Side-chain swaps in an antibody against YafY

The target is the putative DNA-binding transcriptional regulator YafY from Nocardioidaceae, possibly a single domain of it: MDVVVNEARLNRTVLLTARESDGSTETREVEPYSIRPGAAGKPDRLFAYCLQRASIRSWHLVNLISAEATGNPFEPRWAVEL

We start from this antibody Fv: VH: EVQLVQSGAEVKKPGSSVKVSCKASGYTFTSYVMHWVRQAPGQGLEWIGYIYAQYGTTKYAQKFQGRVTLTSDKSTSTAYMELSSLRSEDTAVYYCARQNPRPGAMDVWGQGTTVTVSS VL: DIQMTQSPSSLSASVGDRVTITCRASEHIEEFLSWYQQKPGKVPKLLIYNADKLLEGVPSRFSGSGSGTDFTLTISSLQPEDVATYYCQHHFGGVATFGQGTRLEIK

Predicted structure:
Amino acid sequence: MDVVVNEARLNRTVLLTARESDGSTETREVEPYSIRPGAAGKPDRLFAYCLQRASIRSWHLVNLISAEATGNPFEPRWAVEL
Amino acid sequence: EVQLVQSGAEVKKPGSSVKVSCKASGYTFTSYVMHWVRQAPGQGLEWIGYIYAQYGTTKYAQKFQGRVTLTSDKSTSTAYMELSSLRSEDTAVYYCARQNPRPGAMDVWGQGTTVTVSS
Amino acid sequence: DIQMTQSPSSLSASVGDRVTITCRASEHIEEFLSWYQQKPGKVPKLLIYNADKLLEGVPSRFSGSGSGTDFTLTISSLQPEDVATYYCQHHFGGVATFGQGTRLEIK
Repeated sequence: MDVVVNEARLNRTVLLTARESDGSTETREVEPYSIRPGAAGKPDRLFAYCLQRASIRSWHLVNLISAEATGNPFEPRWAVEL
Repeated sequence: EVQLVQSGAEVKKPGSSVKVSCKASGYTFTSYVMHWVRQAPGQGLEWIGYIYAQYGTTKYAQKFQGRVTLTSDKSTSTAYMELSSLRSEDTAVYYCARQNPRPGAMDVWGQGTTVTVSS
Repeated sequence: DIQMTQSPSSLSASVGDRVTITCRASEHIEEFLSWYQQKPGKVPKLLIYNADKLLEGVPSRFSGSGSGTDFTLTISSLQPEDVATYYCQHHFGGVATFGQGTRLEIK
């Protein structure tokens, strides 16, 4: 996830493509904030604010398919810890 | 001054629908998420859903999925909540509330709209 | 859906008392929790966001703490105007579930 970390440090959004729990693949513009450990035996999670849903969410890193830089700036809502 | 002004009280029969309006002023309407929350007499707050006009997105609480529709009119800065197939347990005060983008909490509330469902 | 359970459901305390209200989430919600005050006959008012951040204009006797699943609202010295019902609410994952509320009265 080099793109996610690099763009987050620049306060830039990312187009994140991930596998959802229902088996679908979704792409969302997000403000990336942190990677936090998963529960025991679970993968690490990316915490990011989804712009279209106006909410903080998490994604298991193993479900992330791709990340693309958007060039769009964001003003952090939380500390960026990446 | 940021204000949310809601439409007046409604008395409805079971099986009908109600549409409550919430007119926003004092801020850029499309840049803020609008929530709908209700409170039955003597009961707690119950989240219904939200609409985010900038992206045209909505989210509904599972309990209301299929009965509620949230819409907005950007030209009048007005959000609408329509609840169909009304029952007596839908009797409540219905609030609109603006989400503060930092941190996603509801910082400004409308005055509430009383909806009474009785036969 | 994440359930929010508050305790106690009601309490009475004297002016000047330290009051503590708790909120427990059924799933780990990190710090993404807010507290609201609703005075009788009034609309709800935001007090605290992100578990421990006091909204501008809220008296400093209010404070919040907690992370994960267990959260606390504290009033360090209860005042007569603090008679209200207090609600916690998570804002994780695009859902905004409220606790059932805690009714606070003055003896």

The site spans a helical stretch at target L51 to R53, strand residues including R36, R45, F47, Y49 and A54 to S58, and a loop from E75 to W78. The heavy chain mainly covers the helix and loop, while the light chain sets aromatic rings and glutamates against the strands. Numbering runs sequentially along each chain, without an antibody scheme. All structures and effects on binding here come from computation, not laboratory measurement. Each design is built on the best so far, the baseline, and compared with it.

1. Heavy-chain Y55->K + light-chain F32->V is predicted to impair binding severely. In the baseline, heavy-chain Y55 lies against target L51 and Q52, and light-chain F32 nestles among target F47, I56 and W78. The variant has no reliable pose, so its contacts are unknown. Losing both rings plausibly costs packing, but we cannot divide the blame.

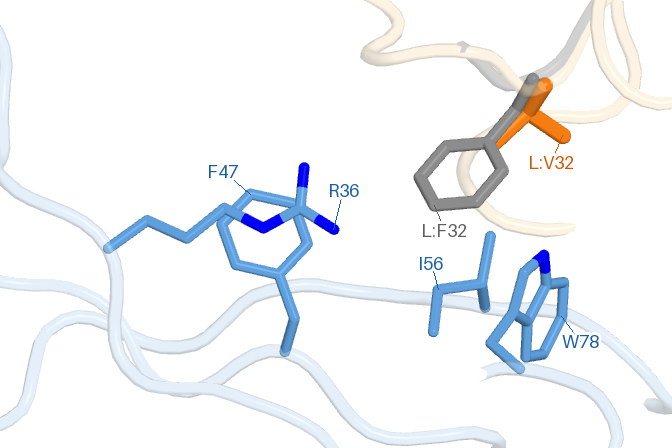
Light-chain F32->V overlaid on the baseline pose, with the old side chain gray, the new one orange, and target R36, F47, I56 and W78 blue. In every panel, a dashed line is a polar contact in that particular model; only those that persist from model to model count as bonds in the text.

2. Heavy-chain Y55->Q + light-chain E30->W is strongly disfavored by the calculation. Light-chain E30 forms salt bridges with target R36 and R45 and touches F47. Tryptophan cannot supply that charge, and the other swap removes the ring against the target helix. Either loss might explain why the antibody can no longer be placed with confidence.

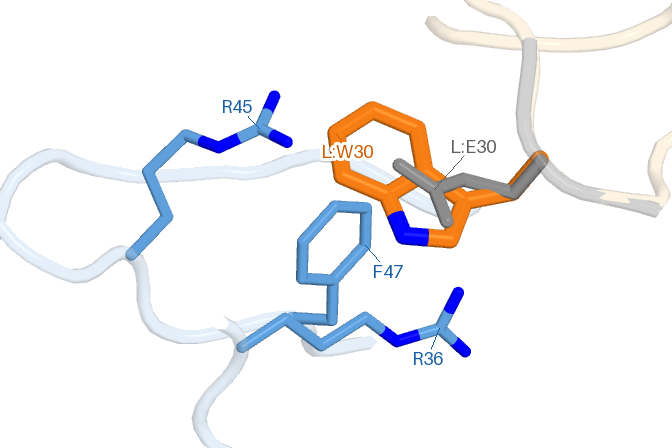
Light-chain E30->W overlaid on the baseline pose, beside target R36, R45 and F47.

3. Heavy-chain P101->S + light-chain G94->D is predicted to improve binding. The serine keeps proline's backbone hydrogen bond to target R77. The aspartate gives up glycine's backbone bond to target S55, but rests against target R53 and forms a salt bridge with it. That charge pair is a plausible contributor, though neither swap is tested alone. Both enter the baseline.

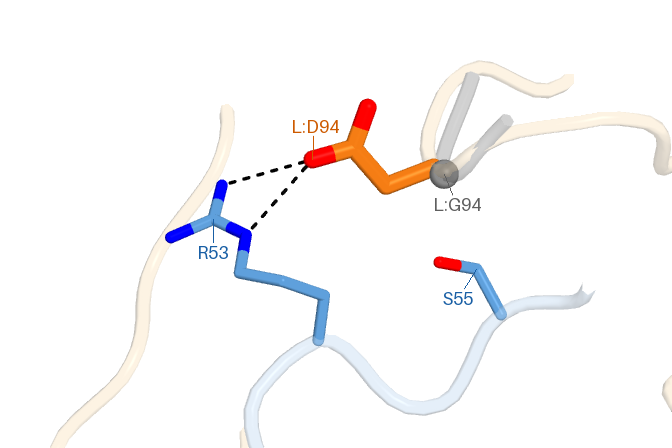
Light-chain G94->D with target R53 and S55.

4. With heavy-chain R102->M + light-chain F92->Y, predicted binding is greatly impaired. Heavy-chain R102 packs against target E75 and pairs with its charge, a pairing methionine cannot make. Light-chain F92 lies on target F47 and R57, where an added hydroxyl may fit poorly. No dependable pose emerges to check either idea.

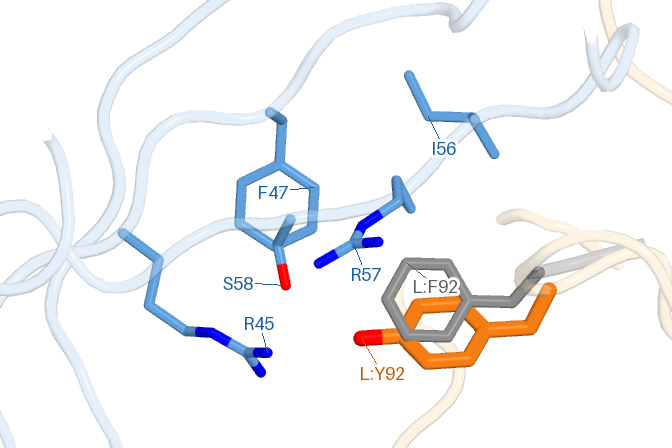
Light-chain F92->Y overlaid on the baseline pose, among target R45, F47, I56, R57 and S58.

5. Heavy-chain R102->L + light-chain F32->Q is heavily disfavored. Leucine cannot keep the salt bridge to target E75, and glutamine offers a polar amide where a ring met target F47, I56 and W78. Both look like chemical mismatches, although the modelled complex is too uncertain to show new contacts.

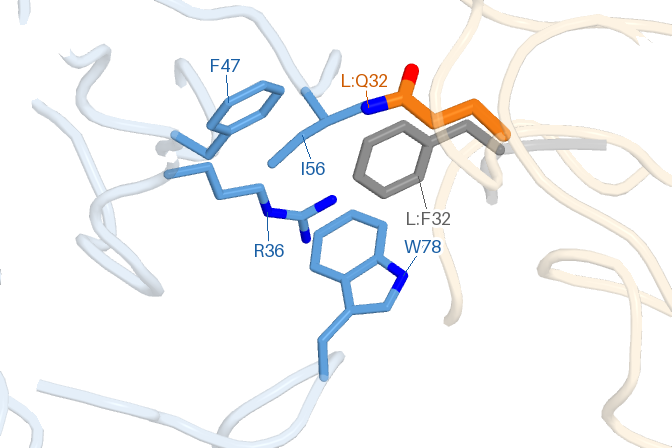
Light-chain F32->Q overlaid on the baseline pose, near target R36, F47, I56 and W78.

6. Heavy-chain Y52->L + light-chain E31->M leaves predicted binding about the same. Leucine still covers target A54, while methionine trades a salt bridge with target R36 for packing on W78. Elsewhere, contacts appear with target R77 and I56, and some with A54, F47 and R57 disappear. Gains and losses may cancel, and we keep the baseline.

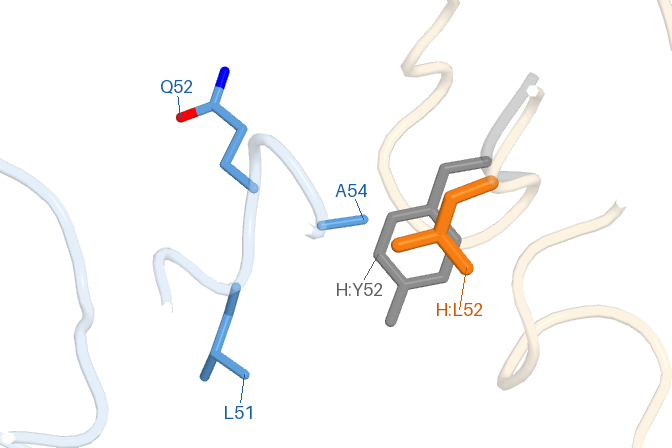
Heavy-chain Y52->L with target L51, Q52 and A54.

7. Heavy-chain Y55->Q + heavy-chain Q99->I is predicted to impair binding sharply. In the baseline, heavy-chain Q99 hydrogen-bonds to target Y49 and the backbone of A54, which an isoleucine side chain cannot do. The ring on target L51 and Q52 also goes. Both losses could matter, but there is no trustworthy pose to inspect.

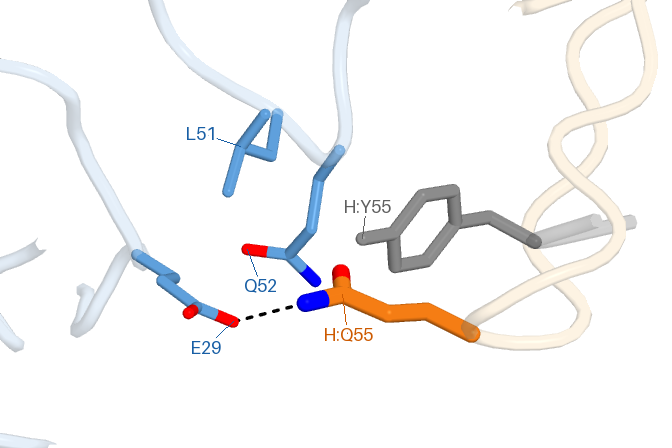
Heavy-chain Y55->Q with target E29, L51 and Q52.

8. Heavy-chain Y52->M + heavy-chain T57->S is disfavored by the calculation. Serine preserves threonine's hydrogen bond to the target Q52 backbone. Methionine, however, leaves target A54 and only grazes Q52, and light-chain F92 loses target R57. Since leucine held on to A54 in design 6, that lost packing may contribute here.

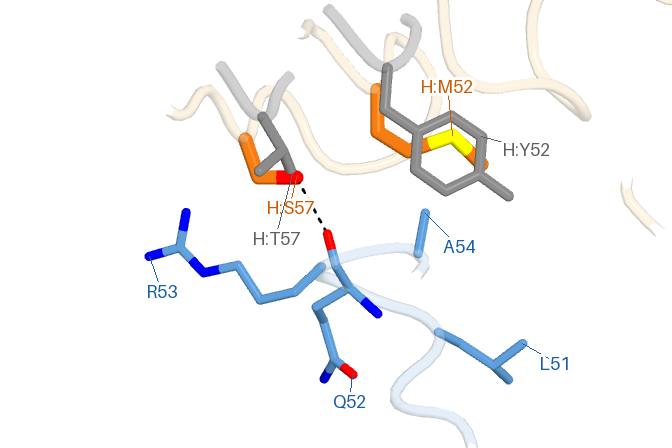
Heavy-chain Y52->M + T57->S with target L51, Q52, R53 and A54.

9. For light-chain F32->M + light-chain D94->E, the calculation is essentially neutral. Methionine retains target I56 and W78, though both it and light-chain F92 lose contact with target F47. Glutamate keeps the bridge to target R53 and adds one to R28, while light-chain E30 gains a hydrogen bond to target S58. Polar gains perhaps offset thinner packing. Neither swap is carried forward.

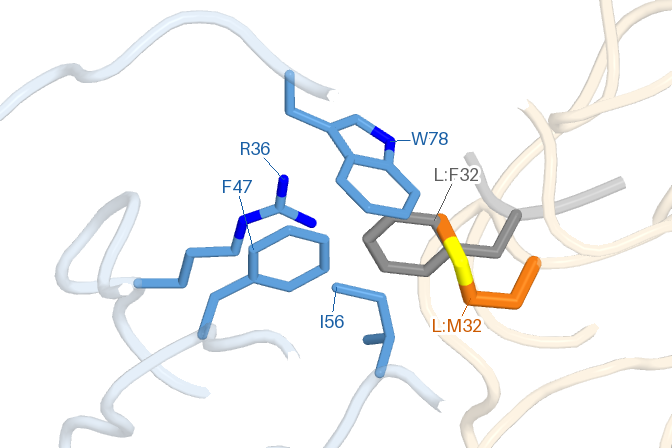
Light-chain F32->M with target R36, F47, I56 and W78.

10. Heavy-chain T57->D + heavy-chain T58->Q is predicted to impair binding. The aspartate gains packing and a salt bridge with target R53 but loses the hydrogen bond to the target Q52 backbone. The glutamine merely brushes R53, where threonine's backbone made a hydrogen bond. Light-chain D94 already pairs with that arginine, so another acid may not repay the lost bonds.

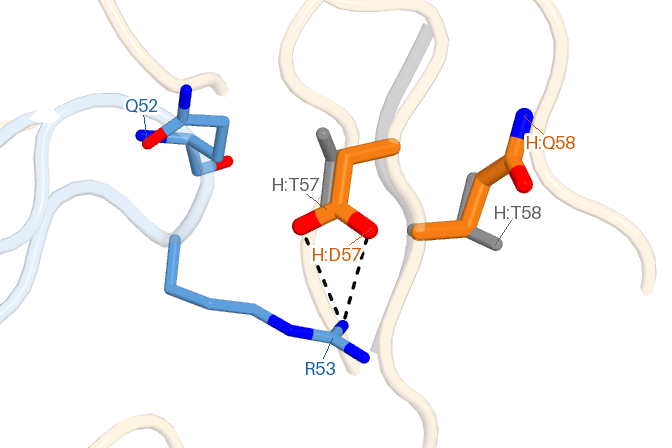
Heavy-chain T57->D + T58->Q with target Q52 and R53.

11. Heavy-chain Y50->D + heavy-chain Y52->R comes out disfavored. Aspartate replaces a hydrogen bond to the target R53 backbone with a salt bridge to its side chain. Arginine abandons target A54 to lie along Q52 and bond to the backbone of L51. The new contacts apparently fall short of the tyrosines', perhaps because charged groups are costly to pull out of water.

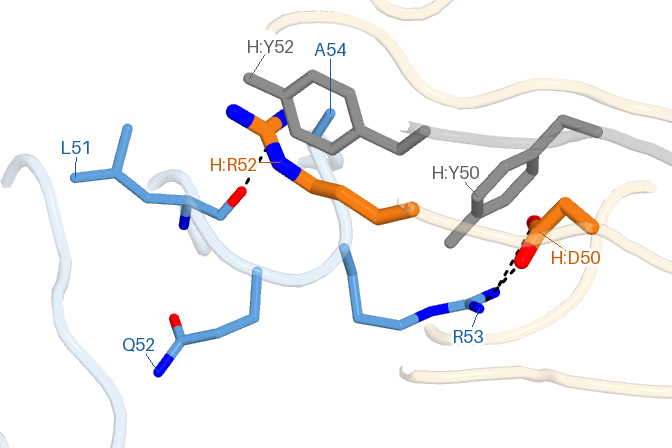
Heavy-chain Y50->D + Y52->R with target L51, Q52, R53 and A54.

12. Heavy-chain V33->A + light-chain I29->V is favored by the calculation. The heavy-chain valine sat against target A54, which alanine scarcely reaches, and light-chain position 29 has no consistent target contact before or after. The contacts do not explain this gain. Both smaller side chains join the baseline.

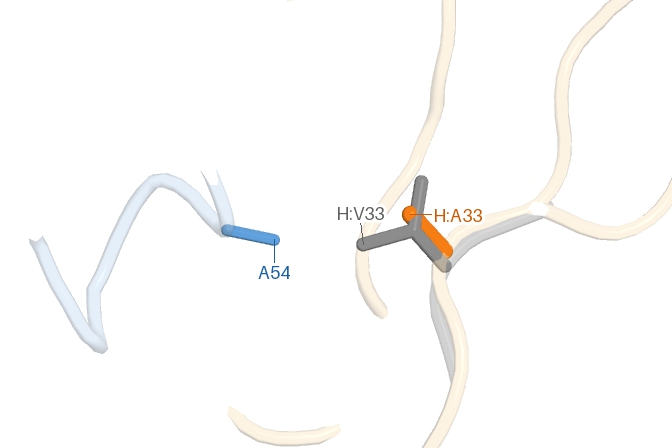
Heavy-chain V33->A with target A54.

13. Heavy-chain Y50->R + light-chain F32->S is predicted to impair binding greatly. The tyrosine leans on target R53 and bonds to its backbone, so arginine there could bring like charges together. Serine offers little to target F47, I56 and W78, which the phenylalanine covered. These remain inferences, since the variant's placement is unresolved.

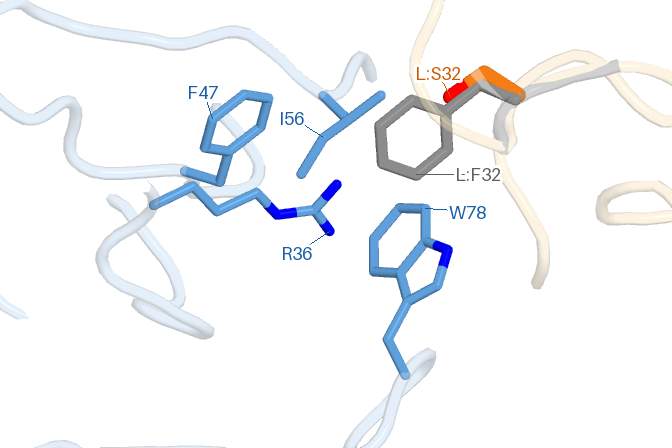
Light-chain F32->S overlaid on the baseline pose, near target R36, F47, I56 and W78.

14. With heavy-chain Y52->F + light-chain F32->G, predicted binding is impaired. The new phenylalanine preserves packing on target Q52 and A54. Glycine loses target F47 and W78 and hardly meets I56, and light-chain F92 also slips off F47. Although some hydrogen bonds appear nearby, the uncovered hydrophobic patch seems the likelier cause, without clearing the heavy-chain swap.

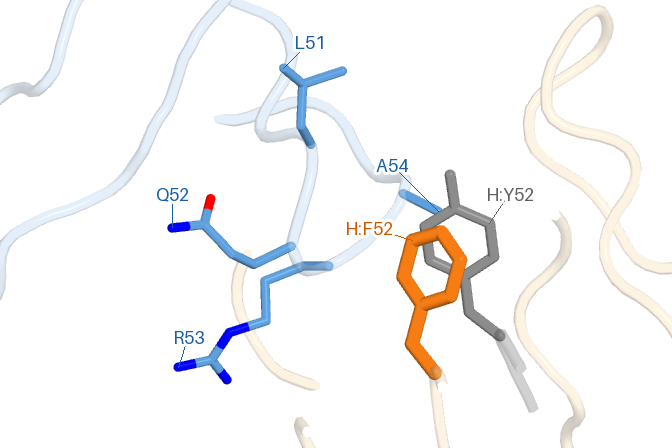
Heavy-chain Y52->F with target L51, Q52, R53 and A54.

15. Heavy-chain P103->N + heavy-chain G104->L is predicted to improve binding. Proline only skimmed target W78, and asparagine makes no lasting contact. Where glycine had no steady partner, leucine reaches target Y49, S55, I56 and W78, suggesting that it fills unused, largely hydrophobic space. Heavy-chain T58 and R102 also gain hydrogen bonds to target R53 and E75, respectively. The credit belongs to the pair, and both enter the baseline.

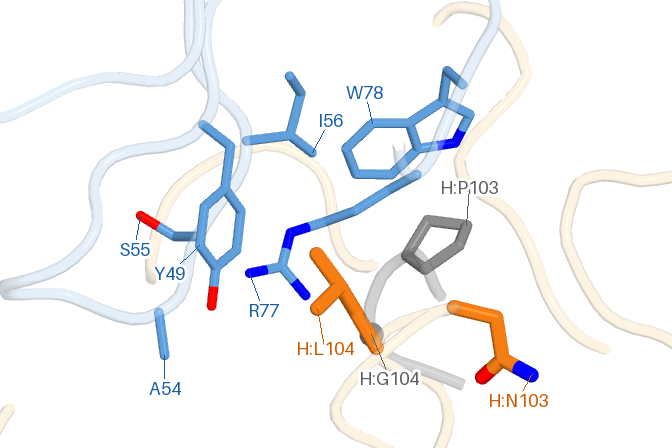
Heavy-chain P103->N + G104->L with target Y49, A54, S55, I56, R77 and W78.

16. Heavy-chain Y50->W + light-chain G93->A makes little difference to predicted binding. Tryptophan packs against target R53 instead of bonding to its backbone, while heavy-chain T57 loses its contact with that arginine. Alanine preserves glycine's backbone-to-backbone hydrogen bond with target I56. Both swaps seem tolerated, and the baseline stands.

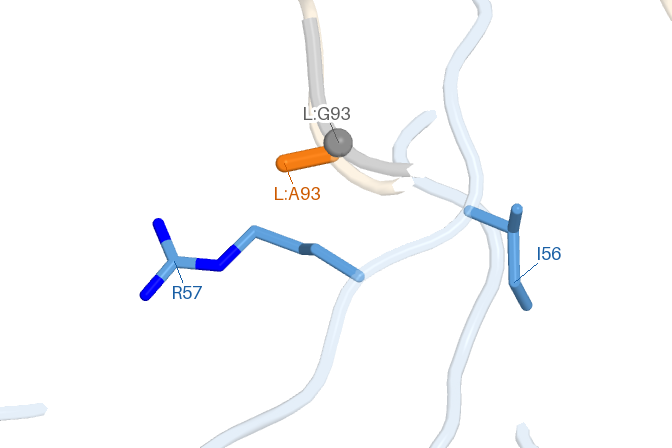
Light-chain G93->A with target I56 and R57.

The best overall is design 15, which the calculation strongly favors over the start: VH: EVQLVQSGAEVKKPGSSVKVSCKASGYTFTSYAMHWVRQAPGQGLEWIGYIYAQYGTTKYAQKFQGRVTLTSDKSTSTAYMELSSLRSEDTAVYYCARQNSRNLAMDVWGQGTTVTVSS VL: DIQMTQSPSSLSASVGDRVTITCRASEHVEEFLSWYQQKPGKVPKLLIYNADKLLEGVPSRFSGSGSGTDFTLTISSLQPEDVATYYCQHHFGDVATFGQGTRLEIK

It carries heavy-chain V33->A + P101->S + P103->N + G104->L and light-chain I29->V + G94->D, and its interface is predicted with confidence.

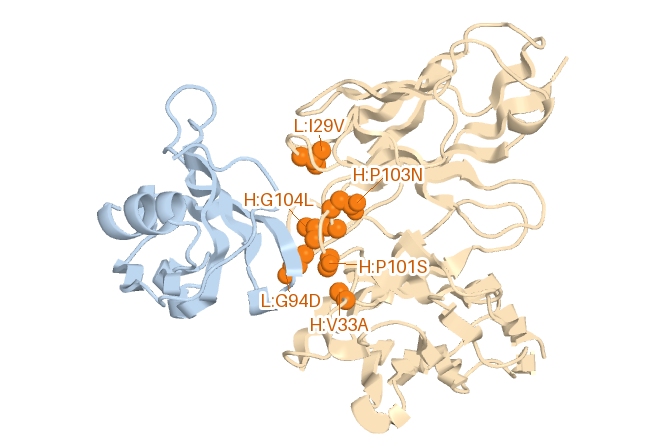
The whole final complex, with the target pale blue, the antibody pale orange, and side chains that differ from the start as orange spheres.

So what does this target want? Because every swap came with a partner, these preferences are inferred. The predictions favor hydrophobic cover over target F47, Y49, I56 and W78, supplied by light-chain F32 and F92 and heavy-chain L104. They favor acids facing the target's arginines: light-chain E30 at R36 and R45, and aspartate or glutamate at light-chain 94 for R53. Light-chain E31 appears more negotiable.

Along target L51 to A54, they favor aromatic side chains at heavy-chain 50 and 55, tyrosine or leucine at heavy-chain 52, and hydrogen bonds from heavy-chain T57, T58 and Q99. Heavy-chain R102 and the backbone of heavy-chain S101 hold the target loop.

The predictions argue against small or polar residues at light-chain 32, charges in place of the heavy-chain tyrosines, and hydrophobic replacements for light-chain E30 or heavy-chain Q99 and R102. They also caution against giving up the heavy chain's hydrogen bonds at the target helix for another salt bridge to R53.